# Sequence changes in a two-helix minibinder against enamine deaminase RidA

The target is enamine deaminase RidA from Actinomycetota; the chain shown may be one domain of it.

Target sequence: MASQITRINPARLHETPGYHHVTVVEAGRTAFLAGQCPLDRSGELVGPDDLDAQIDQVAANAVTALSAVGARPEHVVRSVIYVVSDDGAVLGAAWRRLTGSALGPAFTTASTLLGVARLGFAGQLIEVDLTAALPA

Starting binder sequence: SPQDDALEWVTEEVAEIAQTRDQRPIDTVIRDLRTFLTVIESLLDDVDPKDKRLRRQMEELRRQIESLLEEAEREERRQR

Backbone model:
Amino acid sequence: MASQITRINPARLHETPGYHHVTVVEAGRTAFLAGQCPLDRSGELVGPDDLDAQIDQVAANAVTALSAVGARPEHVVRSVIYVVSDDGAVLGAAWRRLTGSALGPAFTTASTLLGVARLGFAGQLIEVDLTAALPA
Amino acid sequence: SPQDDALEWVTEEVAEIAQTRDQRPIDTVIRDLRTFLTVIESLLDDVDPKDKRLRRQMEELRRQIESLLEEAEREERRQR
């Protein structure tokens, strides 16, 4: 009855820090979340110049969006993480903070982490784009 | 229902936090409780006002989260 999600790391590909190279989802309902931004309910940026505060707000917003359709972070089958930085250490720190948060199980399936020059909202340093396979 | 599923999940996560909080960094406990407070408040905004049982359960969970958060914030101040 529940959607089956299969995580695959072929032995010939590099070891991954929590995510999986391939995620296979059986047919069922799929939720595509809009990119989650570090805004509060009124649309104001939380944590100007504070990446950690922005990460925490994005994680809370993402969990809220998932909850609206009865999904949990472990139902996420694809994620993309955008960080405004050209510094790999900053990207790694963002990864670790997200994977250690309540949203953490979302990052055990197929995932992409990118440094970017700019995101859409003024002062925005992070955005997370999620796709979830809903329980039957 | 999606709301029932979300309430069940938040209940499970908050219970886990309560059972393990002495084994976790206090700032992590506070962050996670604030996340689940945001989630439960969102659920309350969307719940059918005629579903009094579900609304009452959500309100009770919010109060539990608020109490746990107050305790954690007090503990954080003592650790300063």

All structures and all binding outcomes below come from computer models, and none has been measured.

## 1. Ala6Gly

This step makes a single mutation, Ala6Gly, in helix 1 of the starting binder, the first parent. Ala6Gly appears to impair predicted binding to the target. In the parent, the small methyl group of Ala6 rests against target Ser67. Glycine has no side chain, and the model shows no lasting target contact at position 6 afterwards. The loss of that small contact may account for the result. The parent is unchanged.

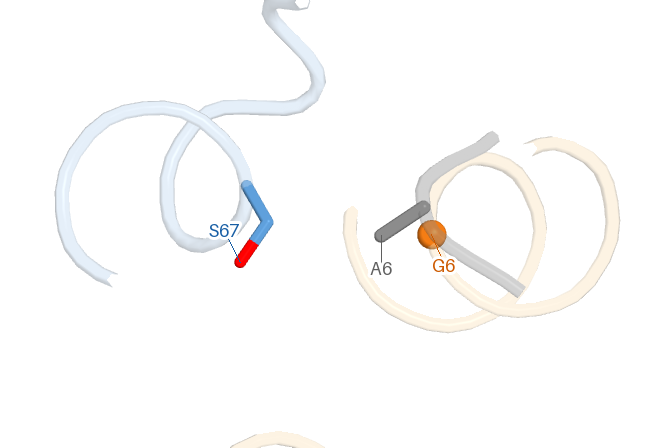
Close-up of Ala6Gly near target Ser67, with the old side chain in gray, the new one in orange and the target in blue. Here and below, any dashes link polar atoms that lie close in one sampled model; the discussion ignores those that don't recur across predictions.

## 2. Ala6His + Phe36Trp

This step joins Ala6His in helix 1 to Phe36Trp in helix 2. The double mutant should bind the target less avidly than the parent, according to the prediction. His6 keeps the contact with target Ser67, reaches Gly70 and Ala71, and hydrogen-bonds to the backbone of Ala71. Trp36 keeps Phe36's contact with target Ala102 and adds Val63. Elsewhere, binder Pro2 loses target Val69 and binder Glu12 loses its salt bridge with target Arg72. The contacts do not show which mutation is responsible, and a longer contact list evidently does not guarantee a better prediction. The parent stays as it was.

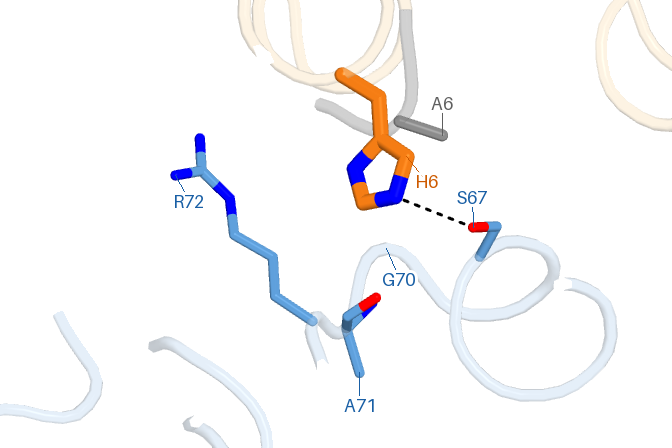
Close-up of Ala6His beside target Ser67, Gly70, Ala71 and Arg72.

## 3. Thr35Tyr + Phe36Ile

Two neighbors in helix 2 change here, Thr35Tyr and Phe36Ile. Given this pair, the variant is expected to fall far short of the parent in binding the target. In the parent, Thr35 sits against target Ala60 and Val63, while Phe36 covers target Ala102. The model cannot place either new side chain reliably, so there are no new contacts to interpret. Tyrosine is much larger than threonine and may not fit where Thr35 sat, but the pair does not separate its effect from the loss of the aromatic ring at position 36. The parent is kept.

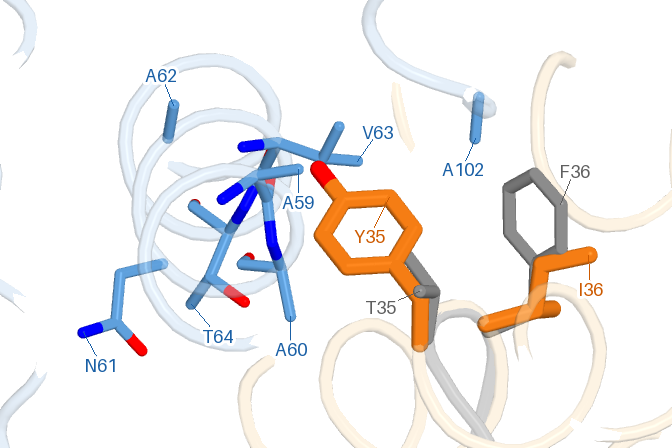
Close-up of Thr35Tyr + Phe36Ile, laid onto the earlier design's pose, around target Ala60, Val63 and Ala102.

## 4. Glu8Asp + Arg31Asp

This step shortens an acid in helix 1, Glu8Asp, and reverses a charge in helix 2, Arg31Asp. In silico, the double mutant's affinity declines sharply relative to the parent. Glu8 makes only a marginal contact with target Arg72. Arg31 does more: it lies against target Asp56 and Ser101 and hydrogen-bonds to the backbone of Gly100, despite the like charge of nearby Arg97. Neither new side chain is placed with confidence. An acid at position 31 would probably be unwelcome near Asp56, though the pair leaves the two effects unseparated. The parent does not change.

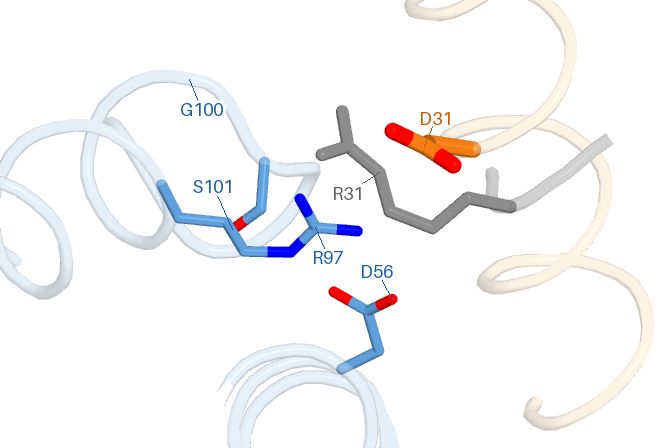
Close-up of Arg31Asp, with target Asp56, Arg97, Gly100 and Ser101.

## 5. Ala6Gly + Thr38Gln

Ala6Gly returns, now together with Thr38Gln in helix 2. If both are applied to the binder, predicted binding will go up. Gly6 again has no lasting target contact. Thr38 only grazes target Thr64, whereas Gln38 hydrogen-bonds to target Gln57, Asn61 and Thr64 and lies against Ala60. Because Ala6Gly alone was predicted to weaken the starting binder, the gain probably comes from the longer, polar glutamine, which suits this polar patch of the target. Thr38Gln was not tried alone, however. Both mutations are carried forward in the new parent.

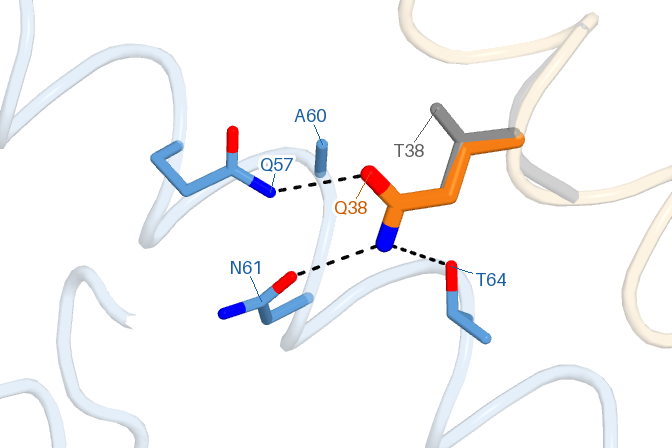
Close-up of Thr38Gln among target Gln57, Ala60, Asn61 and Thr64.

## 6. Gln38His

Gln38His replaces the newly introduced glutamine in helix 2. Following Gln38His, the modelled complex with the target is much less stable. Gln38 engages target Gln57, Asn61 and Thr64 by hydrogen bonds and also touches Ala60. His38 keeps only the contact with Ala60. Histidine is polar too, but its ring is shaped differently from glutamine's flexible amide chain, and the loss of all three hydrogen bonds is the likely reason for the drop. The parent keeps Gln38.

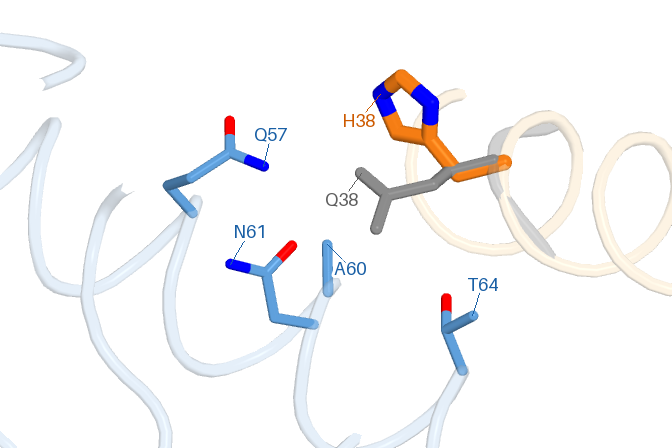
Close-up of Gln38His facing target Gln57, Ala60, Asn61 and Thr64.

## 7. Glu8Asp + Arg31Trp

Glu8Asp is tried again, this time with Arg31Trp in helix 2. The combination appears to impair binding to the target severely, as the model predicts it. Asp8 makes no lasting target contact, and little was there before. Trp31 holds on to target Asp56, now with a hydrogen bond, but gives up Ser101 and the backbone of Gly100. Binder Val39 gains a contact with target Thr64. A bulky aromatic ring seems a poor stand-in for arginine's long, charged chain, although this pair alone cannot assign the loss. The parent is retained.

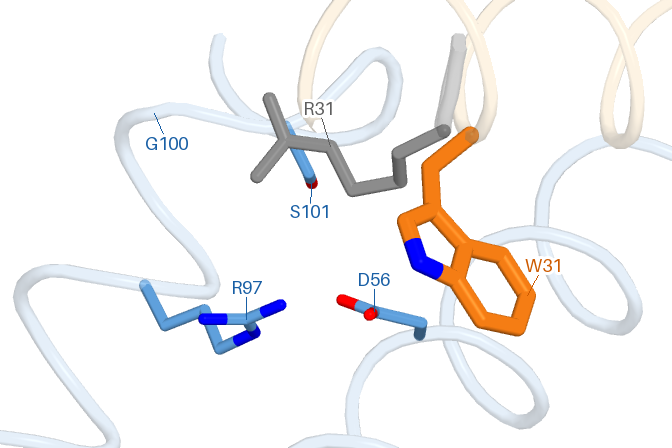
Close-up of Arg31Trp by target Asp56, Arg97, Gly100 and Ser101.

## 8. Gln38Lys + Asp45Glu

Both mutations, Gln38Lys and Asp45Glu, lie in helix 2. The binder carrying them should bind the target far less avidly than the parent, by the model's estimate. Lys38 keeps the hydrogen bond to target Gln57 and the contact with Ala60, but loses Asn61 and Thr64. Asp45 has no lasting target contact, while Glu45 forms a salt bridge with target Arg41. That new bridge does not rescue the design. Lysine's charged end may replace glutamine's amide poorly in this hydrogen-bonding patch, though Asp45Glu could also contribute. The parent remains in place.

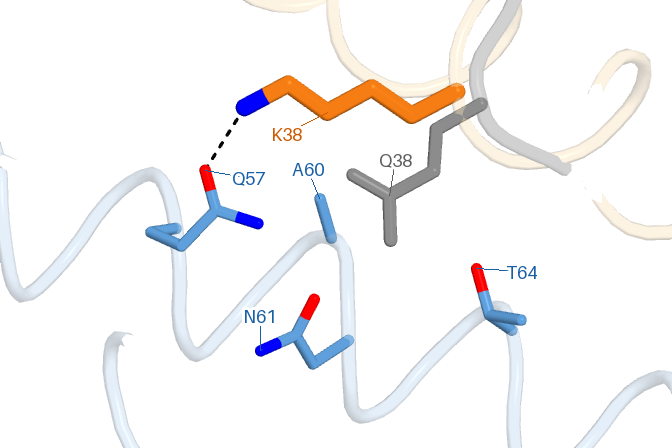
Close-up of Gln38Lys with target Gln57, Ala60, Asn61 and Thr64.

## 9. Asp5Glu + Val39Lys

This step lengthens an acid in helix 1, Asp5Glu, and puts a charge in helix 2, Val39Lys. Given the two mutations, the variant is expected to fall far short of the parent in binding the target. Asp5 lies at the margin of the interface, near target Gly70 and Arg72, whereas Val39 rests against target Val63. Neither replacement has a dependable modelled position. Swapping a greasy side chain for a charged one beside Val63 is the likelier source of trouble, but the pair does not prove it. The parent carries on unaltered.

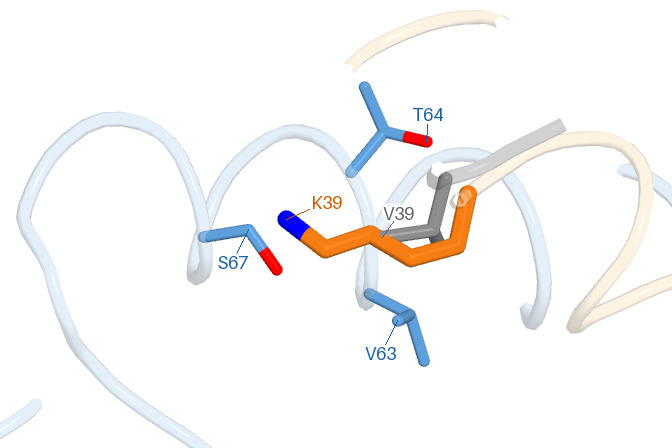
Close-up of Val39Lys near target Val63, Thr64 and Ser67.

## 10. Arg31His + Asp45Thr

Arg31His and Asp45Thr are introduced together in helix 2. In silico, the double mutant's affinity declines relative to the parent. His31 stays on target Asp56 and hydrogen-bonds to it, but no longer reaches Ser101 or the backbone of Gly100. Position 45 has no lasting target contact before or after. Binder Asp32 gains a contact with target Ala102 and a hydrogen bond to its backbone, which is not enough to offset the decline. The shorter reach of histidine may be the cause. Arg31 and Asp45 both stay in the parent.

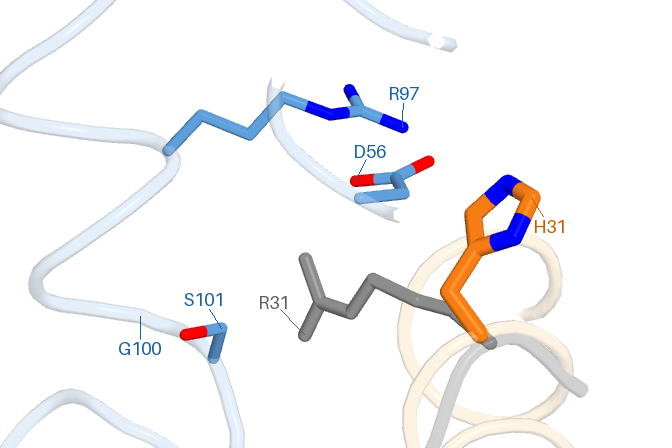
Close-up of Arg31His alongside target Asp56, Arg97, Gly100 and Ser101.

## 11. Pro2Ser + Trp9Ile

Two helix 1 positions change, Pro2Ser and Trp9Ile. If both are applied, predicted binding will go down steeply. Ser2 keeps Pro2's contact with target Val69 and adds a hydrogen bond to the backbone of Ala68. Trp9 spans target Val63, Arg72 and Pro73; Ile9 keeps Arg72 and touches Gly70 and Ala71, but abandons Val63 and Pro73. Binder Gln38 also loses its contacts with Ala60, Asn61 and Thr64, and binder Glu13 comes close to the like-charged Glu74 of the target. Losing the broad aromatic ring at position 9 is a plausible cause, though the mutations were not separated. The parent is not replaced.

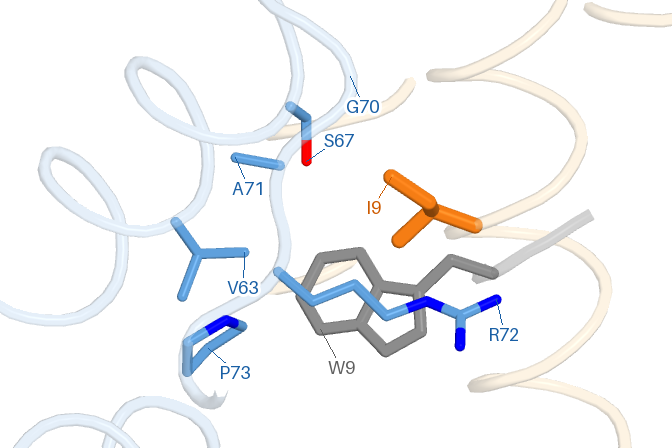
Close-up of Trp9Ile around target Val63, Gly70, Ala71, Arg72 and Pro73.

## 12. Arg31Trp

Arg31Trp is now tested without a partner. Following this mutation, the modelled complex with the target is much less stable. The contacts match those seen when it was paired with Glu8Asp: Trp31 touches and hydrogen-bonds to target Asp56, Ser101 and the Gly100 backbone are lost, and binder Val39 gains Thr64. Arg31Trp is therefore enough by itself for a large predicted loss. Moving a positive charge away from target Arg97 evidently does not compensate for what arginine provides. The parent holds on to Arg31.

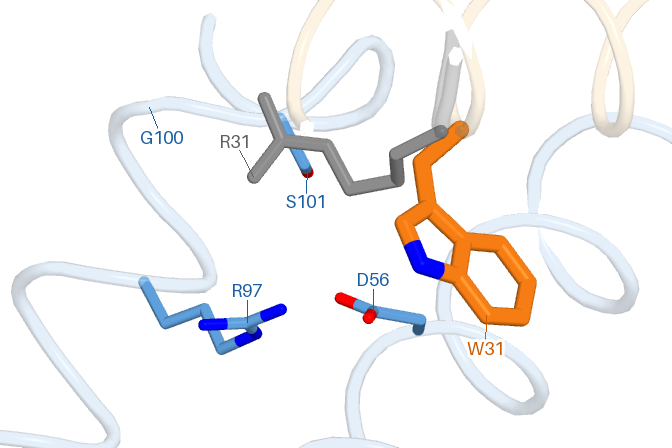
Close-up of Arg31Trp, tested alone, with target Asp56, Arg97, Gly100 and Ser101.

## 13. Thr35Phe + Gln38Asn

Thr35Phe and Gln38Asn sit close together in helix 2. The pair appears to impair predicted binding to the target badly. Thr35 lies on target Ala60 and Val63, and Gln38 supplies the hydrogen bonds to Gln57, Asn61 and Thr64. The model gives no reliable placement for either replacement. Phenylalanine may be too large for Thr35's place, and asparagine, one carbon shorter than glutamine, may not reach the same partners; which matters more is unresolved. The parent is left alone.

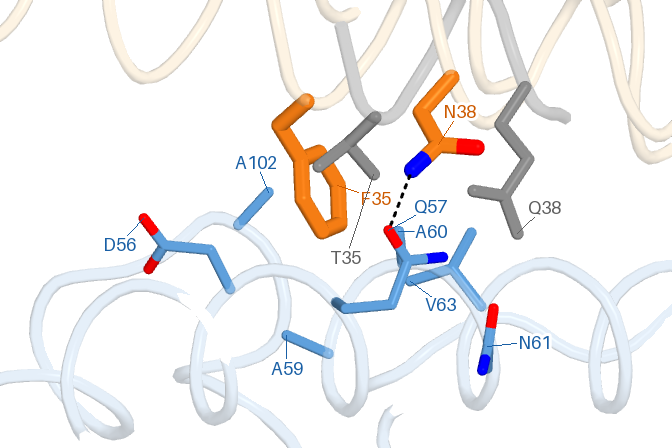
Close-up of Thr35Phe + Gln38Asn over target Gln57, Ala60, Asn61 and Val63.

## 14. Arg31Lys + Leu43Tyr

This step pairs Arg31Lys with Leu43Tyr, farther along helix 2. The binder with both should bind the target less avidly than the parent, the model predicts. Lys31 keeps target Asp56 and Ser101 and forms a salt bridge with Asp56, but lacks the hydrogen bond to the Gly100 backbone and remains near like-charged Arg97. Tyr43 still touches Ser67, as Leu43 does. Binder Asp32 gains Ala102, while Pro2 loses Val69 and Glu12 loses Arg72. The missing Gly100 bond may matter, but the pair leaves this open. Neither mutation is kept.

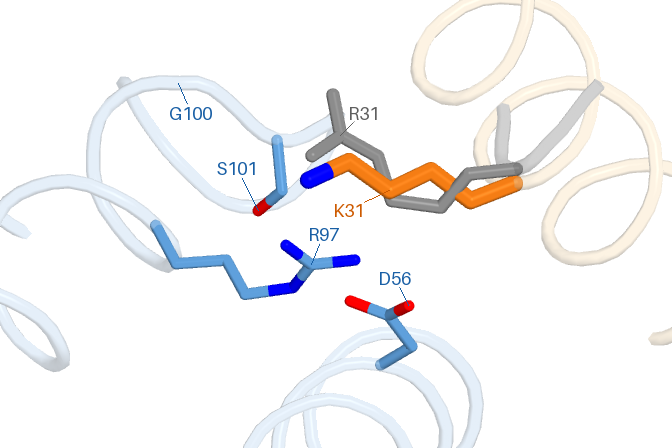
Close-up of Arg31Lys near target Asp56, Arg97, Gly100 and Ser101.

## 15. Leu43Pro

Leu43Pro places a proline within helix 2. Given Leu43Pro, the variant is expected to fall far short of the parent in binding the target. Leu43 rests against target Ser67; Pro43 has no lasting target contact, and binder Pro2 loses Val69 as well. These are modest losses for so large a drop. Proline fits poorly inside a helix, so a disturbed helix 2 is a reasonable inference. The parent keeps its leucine.

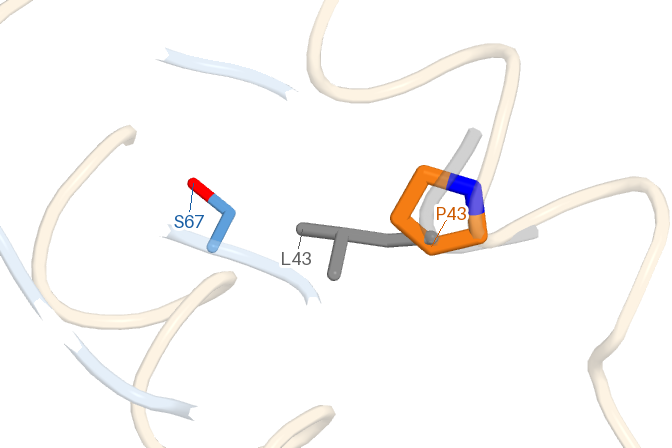
Close-up of Leu43Pro at target Ser67.

## 16. Glu12Arg

Glu12Arg reverses a charge in helix 1. In silico, the variant's affinity is about on par with the parent. Glu12 forms a salt bridge with target Arg72, whereas Arg12 puts a second positive charge close to it. A clear penalty might be expected from that, yet none is predicted, so this salt bridge probably contributes little in the model. The mutation is not carried forward, and Glu12 stays.

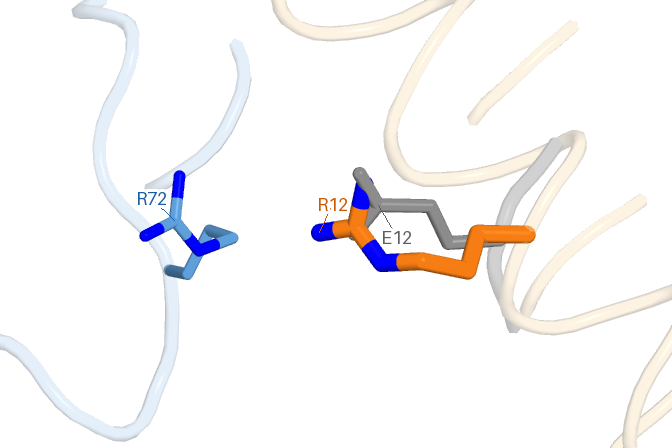
Close-up of Glu12Arg next to target Arg72.

## 17. Trp9Tyr

Trp9Tyr exchanges one aromatic side chain for another in helix 1. If it is applied to the binder, predicted binding will go up. Tyr9 keeps all three of Trp9's contacts, with target Val63, Arg72 and Pro73, and binder Asp5 now touches target Gly70. The smaller ring may simply fit this surface better while remaining aromatic, though the contacts barely differ and do not fully explain the gain. Trp9Tyr joins Ala6Gly and Thr38Gln in the new parent.

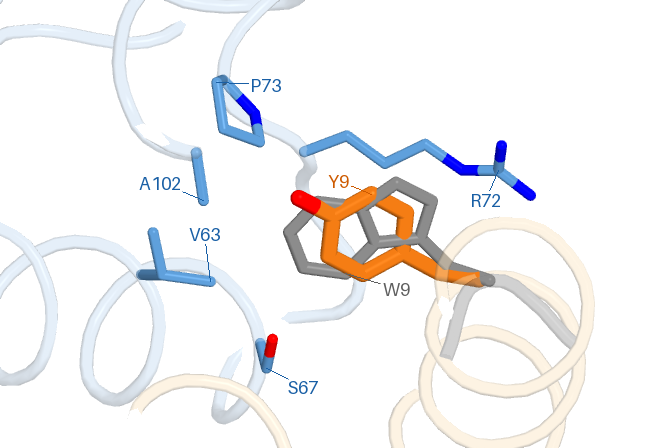
Close-up of Trp9Tyr against target Val63, Arg72 and Pro73.

## 18. Arg31Tyr

Arg31Tyr is made in helix 2 of this parent. Following Arg31Tyr, the modelled complex with the target is less stable. Tyr31 keeps only the contact with target Asp56; Ser101 and the hydrogen bond to the Gly100 backbone are gone, and binder Asp5 loses Gly70. Tyrosine brings neither arginine's charge nor its long, flexible chain, which probably explains the decline. The parent keeps Arg31.

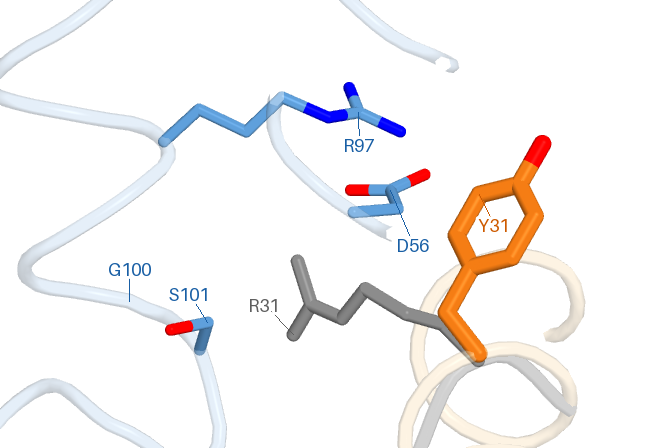
Close-up of Arg31Tyr with target Asp56, Arg97, Gly100 and Ser101.

## The best design and what the target favors

The best design overall carries Ala6Gly + Thr38Gln + Trp9Tyr, and its binding is predicted to be far stronger than that of the starting binder.

Final binder sequence: SPQDDGLEYVTEEVAEIAQTRDQRPIDTVIRDLRTFLQVIESLLDDVDPKDKRLRRQMEELRRQIESLLEEAEREERRQR

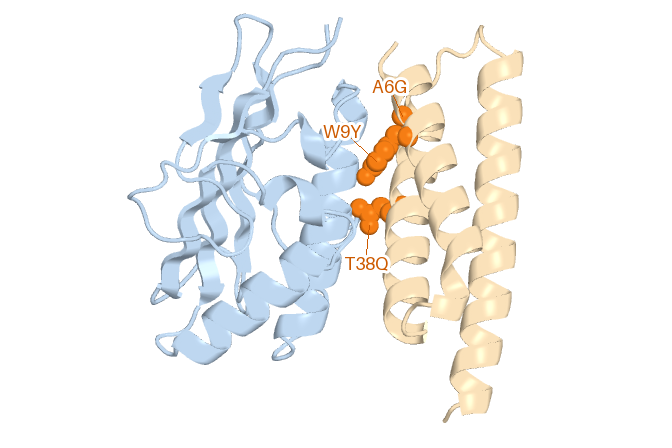
The whole final complex, with the target in pale blue, the binder in pale orange and the side chains that differ from the start as orange spheres.

The predictions favor a binder whose second helix carries most of the specific contacts. Position 31 wants arginine, which reaches target Asp56, Ser101 and the Gly100 backbone together. Tryptophan and tyrosine were each predicted to be worse on their own, and aspartate, histidine and lysine fared worse in pairs. Position 38 wants glutamine, which can hydrogen-bond to Gln57, Asn61 and Thr64. Histidine alone was much worse, as were lysine and asparagine in combinations.

Position 9 in helix 1 favors an aromatic side chain over Val63, Arg72 and Pro73, with tyrosine preferred to tryptophan; isoleucine did badly, but alongside Pro2Ser. Small Thr35 and greasy Val39 are best left alone, since large aromatics at 35 and lysine at 39 appeared only in poorly predicted pairs. Phe36, over Ala102, was also changed only in pairs that lost ground. At position 43, leucine serves well and proline should be avoided.

Some positions are more forgiving. Reversing the charge at position 12 made little predicted difference. Glycine at position 6 is tolerated in the best design, but it looked harmful alone in the starting binder, so it is not a recommendation in itself. Finally, extra contacts are no guarantee: several variants gained hydrogen bonds or salt bridges and were still predicted to bind less well.